Reshaping a nanobody against a fungal Sen15 domain

The surface this nanobody covers is a stretch of beta strands rich in aromatic and aliphatic side chains, bordered by helices, loops and a proline-containing tail. It belongs to a tRNA-splicing endonuclease subunit Sen15 domain-containing protein from Agaricomycotina.

The target sequence: MDANVHPAFDAVKPLLTKYPATAASLYQTYNDILHAQQWTDLEIIDVPQSGRGVIRGVKPKEELPKLVVPCDLNESLSLGWLSAVFDSISPTPVEVYLGIVSSDSSIVYYRLSKGIVKPPM

The starting nanobody: DVQLVESGGGLVQAGGSLRLSCAASGFTFSPALMFWGRQAPGKGREWVSGILTWIDLTAYASSVKGRFTISRDNAKNTLYLQMNNLKPEDTALYYCAKQADRFRPTIYWGQGTQVTVSS

The predicted pose of the binder on its target:
């Protein structure tokens, strides 16, 4: 079925118009998370401080939600921008995933805590 | 196969400097999330500094901020750590590391290079 009929798409659609510069990365990440990764309970969070929508959902076989921040490979990001993502979401997340979308529509996901991710000890 | 090979460690007096290198192969170096960790004798492994290789965005543990600089050369697939104003408490085995991409929790570690700071 078309991703555009999924209930979470009602929250995605207005953000594609509101943030044209990140629309492609949001849409492509949303489709990958929904269809390829098969996450459930998708929710889209408007994060104006970062100029984009953020995807919250539950990974298969897990119960706690995770956050995915869509980004284009070619866009400039800063530490201030990254801190604003963490600070704009309630409750403040322990970690987020960056979804880095390339021009060929491939996506890689990297996990970050506030600061760069510490290794498990 | 991901390979990370550290070099540049050694013995240095307090206040001195060292530059560590990490030769990387077996993955696309950019985009990647890479970092340096260290392990002092009898202690757990500690995150030191990290970088997003495609946008040169860096972060540092508070204990090294202002003294250490992480950098990379994407053409050489090499990660660096410039360590200035070294202190005896910086004595450790220093590891280069790469986070696995996608939603996997795996961290790939190098074998480490020893840094010893004498007082």
């Amino acid at each position: 079925m078309d991703a555009n009929v999924h209930p979470a798409f009602d929250a995605v659609k207005p953000l594609l118009t509101k943030y044209p510069a990140t629309a492609a990365s949001l849409y492509q990440t949303y489709n990958d998370i929904l269809h390829a990764q098969q996450w459930t309970d998708l929710e889209i969070i408007d994060v104006p401080q970062s100029g984009r929508g953020v995807i919250r959902g539950v990974k298969p076989k897990e119960e706690l939600p995770k956050l995915v921040v869509p980004c284009d490979l070619n866009e400039s990001l800063s530490l201030g921008w990254l801190s604003a993502v963490f600070d704009s979401i309630s409750p403040t997340p322990v970690e987020v995933y960056l979804g880095i979308v390339s021009s060929d529509s491939s996506i890689v996901y990297y996990r970050l805590s506030k600061g760069i991710v510490k290794p498990p000890m | 196969d991901v390979q990370l090979v550290e070099s540049g460690g050694g013995l240095v007096q307090a206040g001195g400097s060292l530059r560590l290198s990490c030769a990387a192969s077996g993955f696309t170096f950019s985009p990647a999330l890479m970092f340096w960790g260290r392990q002092a004798p009898g202690k757990g492994r500690e995150w030191v500094s990290g970088i997003l290789t495609w946008i040169d965005l860096t972060a540092y543990a508070s204990s090294v901020k202002g003294r250490f600089t992480i950098s990379r050369d994407n053409a050489k697939n090499t990660l660096y750590l410039q360590m200035n104003n070294l202190k005896p408490e910086d004595t450790a085995l220093y590891y280069c590391a790469k986070q696995a991409d996608r939603f996997r929790p795996t961290i790939y570690w190098g074998q480490g290079t020893q840094v010893t700071v004498s007082s």

All structures and effects described here come from computational prediction, and none has been measured. Residues are numbered sequentially along each chain, without an antibody numbering scheme. Each step makes replacements in the incumbent, the best binder so far, within or near its three binding loops, CDR1, CDR2 and CDR3.

What happens on changing leucine 33 to isoleucine and threonine 58 to leucine?

Result: Predicted affinity falls sharply, and the starting design stays. In CDR1, Leu33 rests against the target's Tyr110 and Leu112, while Thr58 in CDR2 has no steady partner. Isoleucine branches closer to the backbone and may fit that patch poorly, but the variant cannot be placed reliably, and either replacement could be responsible.

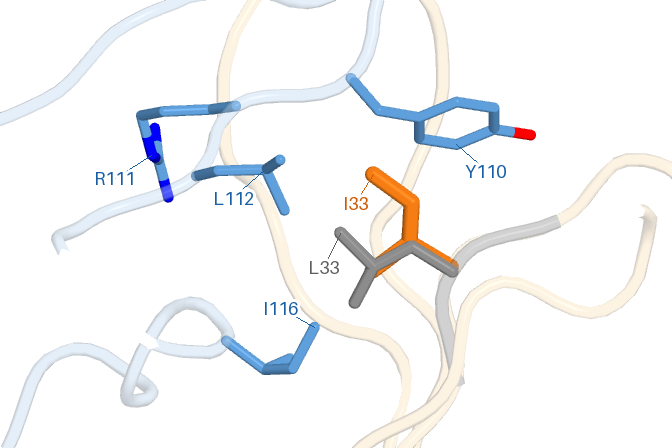
Leucine 33 to isoleucine, overlaid on the earlier pose, with the old side chain gray, the new one orange, and target Tyr110, Arg111, Leu112 and Ile116 blue. Dashes in these pictures mark polar contacts in a single prediction; the description keeps to bonds found in a majority of the models.

What about glycine 50 to leucine with threonine 58 to glutamate?

Result: There is a large fall in predicted affinity, and both are discarded. Neither original CDR2 residue touches the target consistently, and the variant has no dependable pose, so contacts do not explain the loss.

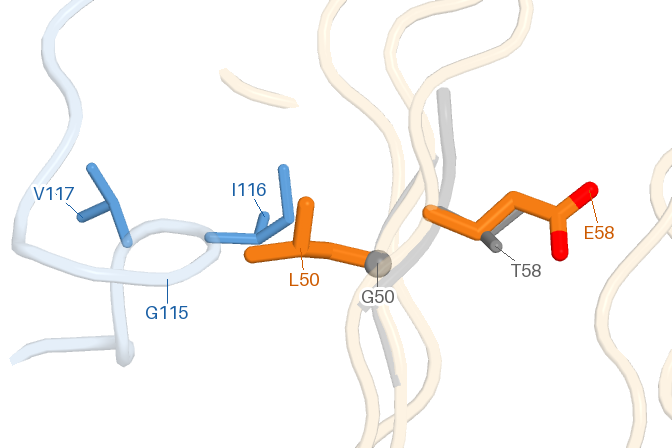
Glycine 50 to leucine and threonine 58 to glutamate, overlaid on the earlier pose near target Gly115, Ile116 and Val117.

How does the binder respond to phenylalanine 35 to tyrosine and arginine 104 to proline?

Result: Predicted affinity falls, leaving the incumbent in place. The binder's Phe35 lies against Pro119 in the target's tail, and its Arg104 only grazes target Arg111. A hydroxyl may be awkward in that nonpolar contact, or proline may constrain CDR3, though the variant's placement is uncertain.

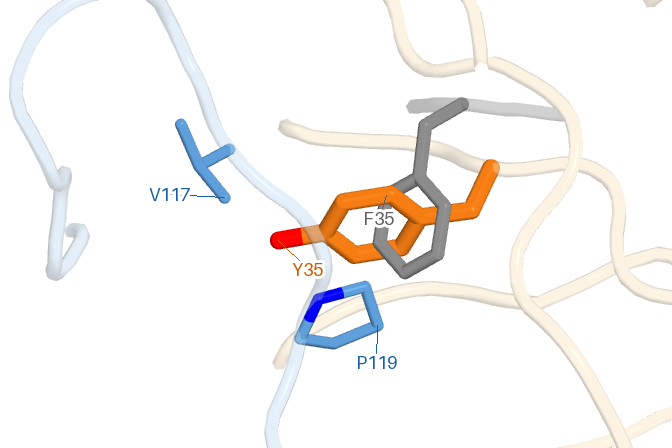
Phenylalanine 35 to tyrosine beside target Val117 and Pro119.

What follows from lysine 98 to tryptophan and arginine 102 to glycine, both in CDR3?

Result: Predicted affinity rises greatly, making this the new incumbent. Where Lys98 hardly reaches target Tyr110, Trp98 forms a hydrogen bond to it. Gly102 keeps the backbone-to-backbone hydrogen bond with target Tyr109, which needs no side chain.

Nearby, the binder's Phe103 gains a backbone hydrogen bond to target Tyr97, Arg104 a salt bridge with target Glu62, and Pro105 a contact with target Arg111, although Pro31 loses a hydrogen bond and Gln99 some packing. Glycine's flexibility may let the loop settle, but the two replacements cannot be credited separately.

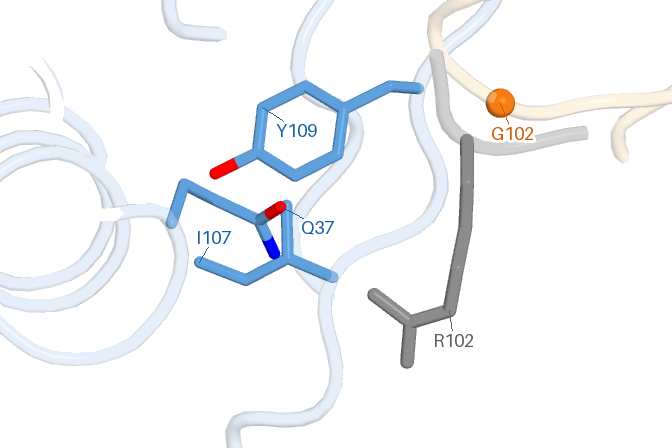
Arginine 102 to glycine near target Gln37, Ile107 and Tyr109.

What is the effect of proline 31 to arginine with leucine 52 to isoleucine?

Result: The pair brings a steep fall in predicted affinity and is set aside. Arg31 makes hydrogen bonds to target Ser102 and Tyr110 but gives up proline's packing on Leu73 and Ile100. Ile52 keeps target Val117 and loses Leu112, and the binder's Trp98 loses its hydrogen bond. The new polar contacts apparently do not repay those losses.

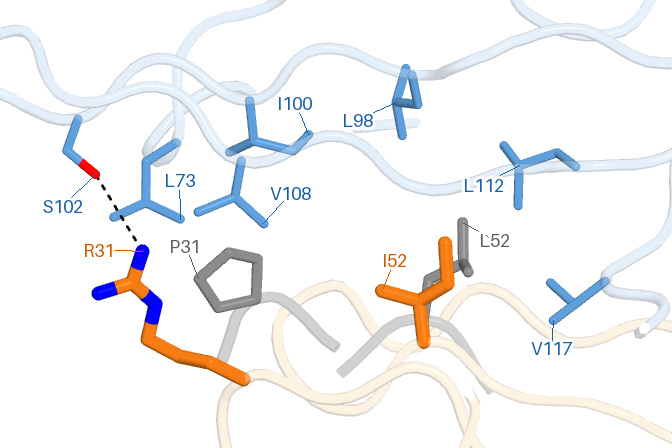
Proline 31 to arginine and leucine 52 to isoleucine among target Leu73, Ile100, Ser102, Leu112 and Val117.

And leucine 52 to isoleucine with arginine 104 to serine?

Result: Predicted affinity falls a long way, so the incumbent holds. Its Leu52 sits against target Leu112 and Val117, and its Arg104 pairs with target Glu62, despite the like charge of Lys59 nearby. Serine cannot make that salt bridge, and isoleucine reshapes the packing. With no trustworthy pose, both are possible causes.

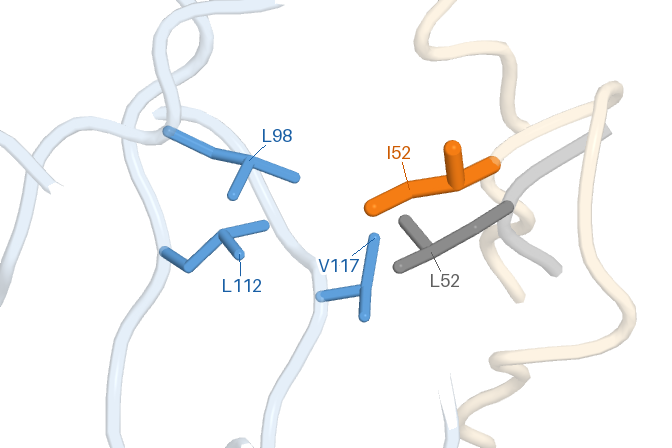
Leucine 52 to isoleucine beside target Leu98, Leu112 and Val117.

What if proline 31 to arginine and leucine 52 to isoleucine come with threonine 53 to isoleucine?

Result: Predicted affinity rises, and all three are carried forward. Ile52 now packs against target Tyr110 and Leu112, and Arg31 makes a backbone hydrogen bond to that tyrosine. The binder's Trp54 trades target Leu98 for Ser102 and Val108, and Ile55 reaches target Ile100, while Trp98 and Asp101 lose contacts with Tyr110.

Only Ile53 separates this variant from the unsuccessful pair at 31 and 52, so it makes the difference in this setting. Like the threonine before it, it has no steady target contact, which suggests that it acts by shaping CDR2.

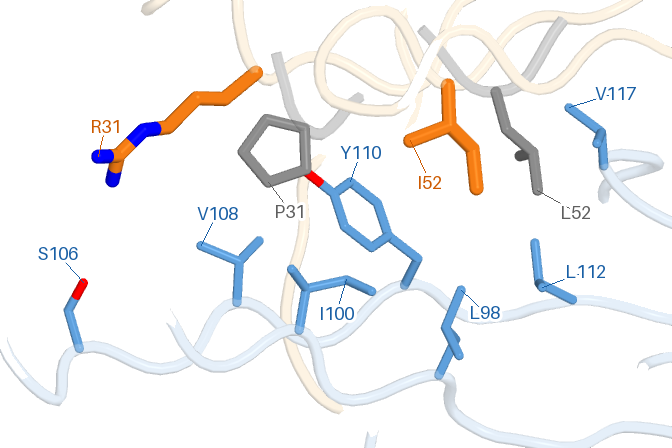
Leucine 52 to isoleucine and proline 31 to arginine among target Ile100, Val108, Tyr110, Leu112 and Val117.

How do arginine 31 to phenylalanine and leucine 57 to valine fare?

Result: A large fall in predicted affinity rules them out. Phe31 touches target Leu73 but lacks the backbone hydrogen bond to Tyr110. Leu57 spans target Ser78, Leu79 and Val117, whereas the shorter valine reaches only Leu79. The binder's Trp54 also shifts and Ile52 leaves target Tyr110, so CDR2 may be seated less well.

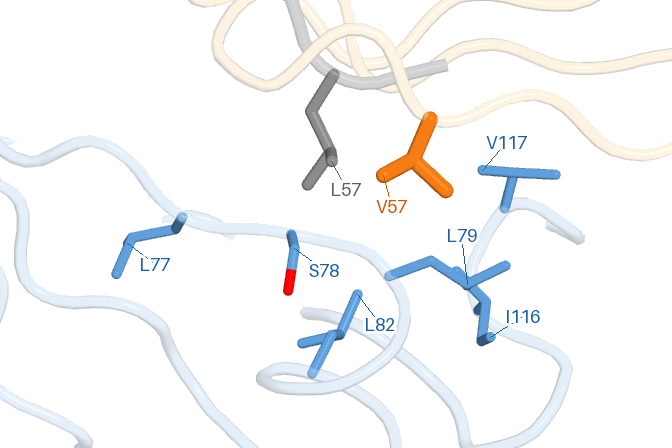
Leucine 57 to valine near target Ser78, Leu79 and Val117.

What comes of tryptophan 54 to tyrosine and aspartate 101 to serine?

Result: Predicted affinity rises, and this variant becomes the incumbent. Tyr54 keeps tryptophan's contacts with target Leu73, Ile100, Val108 and Tyr110, dropping Ser102. Asp101 packs against target Val108, while Ser101 merely brushes it and Tyr109. The smaller ring may suit this hydrophobic patch, but the contacts give no clear reason for the gain.

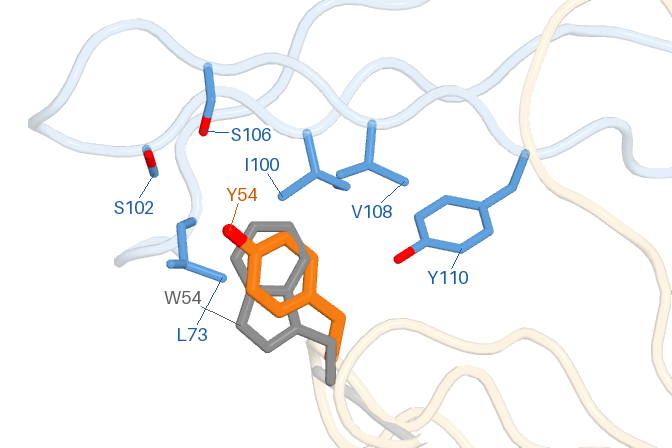
Tryptophan 54 to tyrosine among target Leu73, Ile100, Ser102, Val108 and Tyr110.

What about arginine 31 to valine, alanine 59 to glycine and phenylalanine 103 to tyrosine?

Result: Predicted affinity falls heavily, and none is kept. The incumbent's Phe103 nestles among target Ile33, Gln37, Trp39, Val68, Tyr97 and Tyr109, a largely nonpolar pocket where a hydroxyl may be hard to accommodate. Glycine also removes the methyl group that Ala59 sets against target Leu79 and Val117. No reliable pose emerges to help divide the blame.

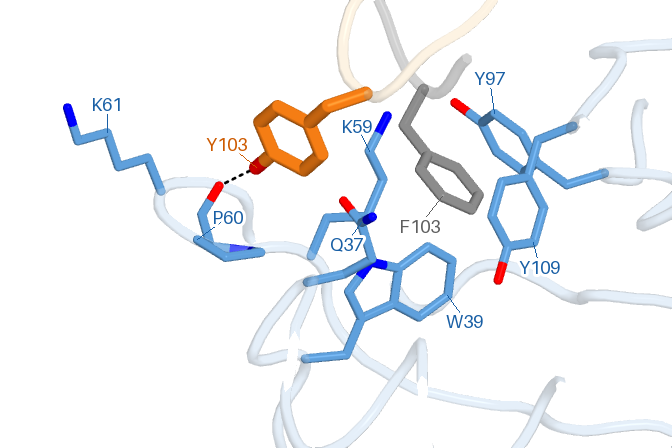
Phenylalanine 103 to tyrosine near target Gln37, Trp39, Lys59, Tyr97 and Tyr109.

What happens with arginine 31 to threonine and serine 101 to aspartate?

Result: Predicted affinity is essentially unchanged, and the incumbent stays. Thr31 preserves the backbone hydrogen bond to target Tyr110, and Asp101 again packs on target Val108. Unless the two effects cancel, neither arginine nor serine is essential here, which hints that Tyr54 matters more in the earlier gain.

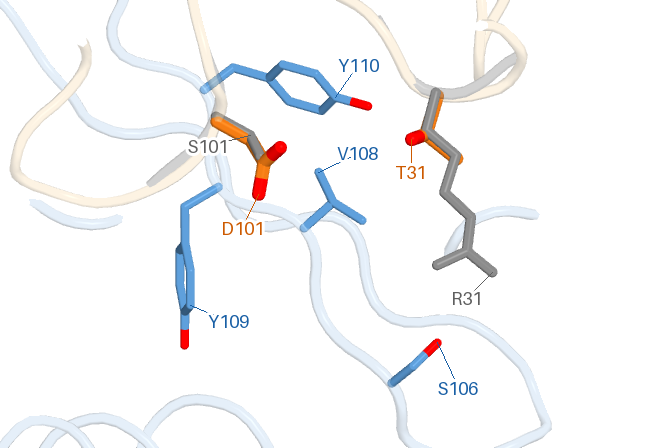
Arginine 31 to threonine and serine 101 to aspartate beside target Ser106, Val108, Tyr109 and Tyr110.

Where do arginine 31 to isoleucine and tyrosine 54 to leucine lead?

Result: Predicted affinity falls far below the incumbent's. Ile31 retains the backbone hydrogen bond and touches target Val108. Leu54 holds on to target Leu73 and Ile100 but loses Val108 and Tyr110. An aromatic ring may be needed to span the patch, although Ile31 could share the blame.

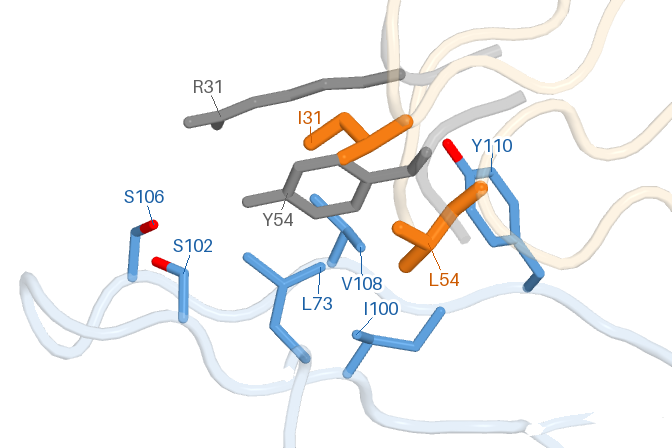
Tyrosine 54 to leucine and arginine 31 to isoleucine among target Leu73, Ile100, Val108 and Tyr110.

How does the design take isoleucine 52 to tyrosine and phenylalanine 103 to aspartate?

Result: The fall in predicted affinity is severe, and both are dropped. Aspartate would bring a charge into the nonpolar pocket that Phe103 fills, and tyrosine may crowd the place where Ile52 meets target Tyr110 and Leu112. Both readings rest on the incumbent, since the variant has no convincing pose.

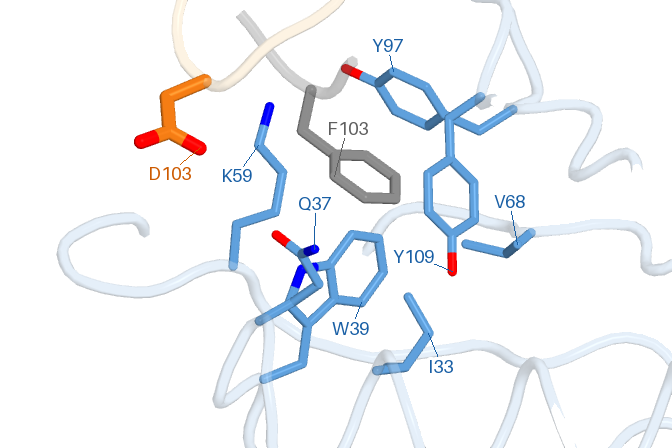
Phenylalanine 103 to aspartate, overlaid on the earlier pose among target Ile33, Trp39, Val68, Tyr97 and Tyr109.

What do threonine 58 to valine and glycine 102 to tyrosine do?

Result: Predicted affinity falls steeply, and the incumbent remains. Thr58 only skims target Leu79, while Gly102 bonds to the backbone of target Tyr109. A bulky ring could disturb that close approach, though arginine makes the same bond in the starting design and this variant's position is uncertain.

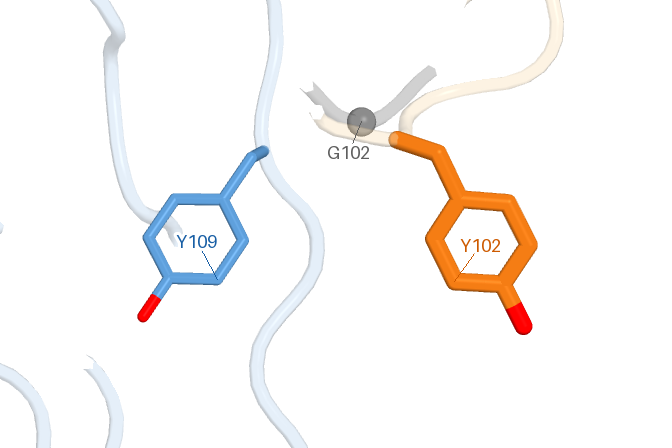
Glycine 102 to tyrosine beside target Tyr109.

What about leucine 33 to glutamate with phenylalanine 103 to glutamine?

Result: The variant is rejected on a large fall in predicted affinity. The nanobody is modelled in a different pose, with Glu33 away from target Tyr110, touching Phe9 and forming a salt bridge with Lys13. Gln103 has no steady partner. Making two hydrophobic contacts polar probably undoes the original fit, and a salt bridge elsewhere does not compensate.

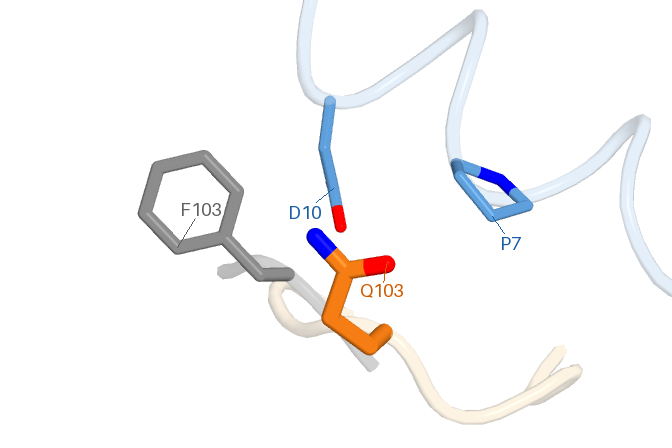
Phenylalanine 103 to glutamine, with the old binder overlaid on the new pose near target Pro7 and Asp10.

What follows from arginine 31 to threonine, alanine 32 to isoleucine and phenylalanine 103 to leucine?

Result: Predicted affinity falls sharply, with the incumbent retained. Thr31 appears in an earlier neutral step, so suspicion rests on the other two. Leucine may underfill the pocket around Phe103, and isoleucine may be too large where Ala32 just reaches target Tyr110. The variant cannot be positioned well enough to tell.

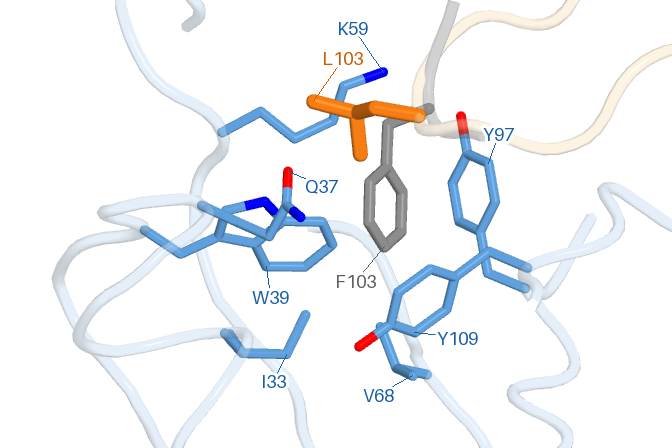
Phenylalanine 103 to leucine, overlaid on the earlier pose among target Ile33, Trp39, Val68, Tyr97 and Tyr109.

How do glutamine 99 to isoleucine and glycine 102 to tryptophan fare?

Result: Predicted affinity falls by a wide margin, and neither is adopted. Gln99 makes a hydrogen bond to the backbone of target Arg111, which isoleucine's side chain cannot do. Tryptophan may also obstruct the pairing of position 102 with target Tyr109, but no dependable pose confirms either idea.

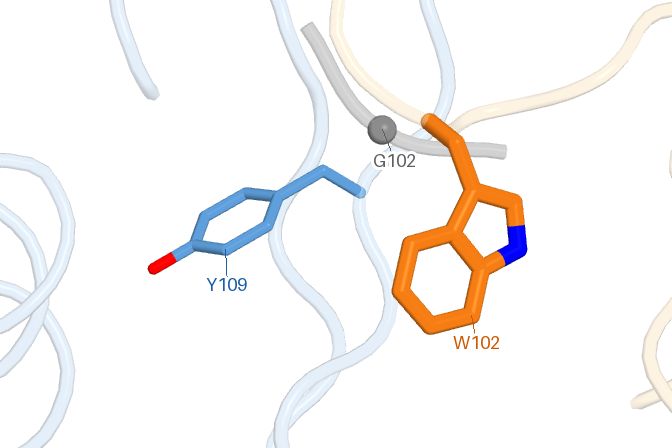
Glycine 102 to tryptophan, overlaid on the earlier pose beside target Tyr109.

The best design of the series is the incumbent from the step that introduces Tyr54 and Ser101. It also carries Arg31, Ile52, Ile53, Trp98 and Gly102. Its predicted affinity is far above that of the start, and its interface is modelled with confidence.

Its sequence: DVQLVESGGGLVQAGGSLRLSCAASGFTFSRALMFWGRQAPGKGREWVSGIIIYIDLTAYASSVKGRFTISRDNAKNTLYLQMNNLKPEDTALYYCAWQASGFRPTIYWGQGTQVTVSS

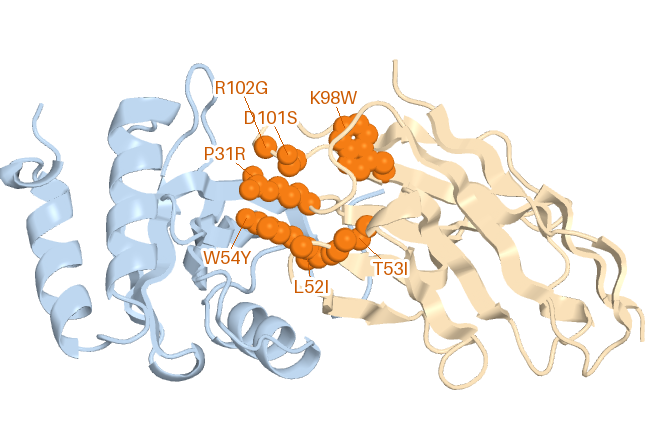
The whole final complex, with the target pale blue, the binder pale orange and the side chains that differ from the start as orange spheres.

In CDR3, the predictions favor phenylalanine at 103, in the pocket around target Trp39, Tyr97 and Tyr109. They also favor glycine at 102 together with tryptophan at 98, and a glutamine at 99 that can bond to the target's backbone.

Elsewhere on the binder, they favor hydrophobic cover: an aromatic ring at 54, Leu33 and Ile52 against target Tyr110, Leu57 and Ala59 against target Leu79, and Phe35 and the framework's Trp47 along the target's tail. Position 31 appears to accept arginine or threonine, both of which keep its backbone hydrogen bond.

The predictions argue against replacing Phe103, putting large rings at 102, shortening Leu57, making the hydrophobic contacts polar, or adopting Arg31 and Ile52 without Ile53. Most of these warnings come from replacements made in combination, so they are firmer as a pattern than for any single residue.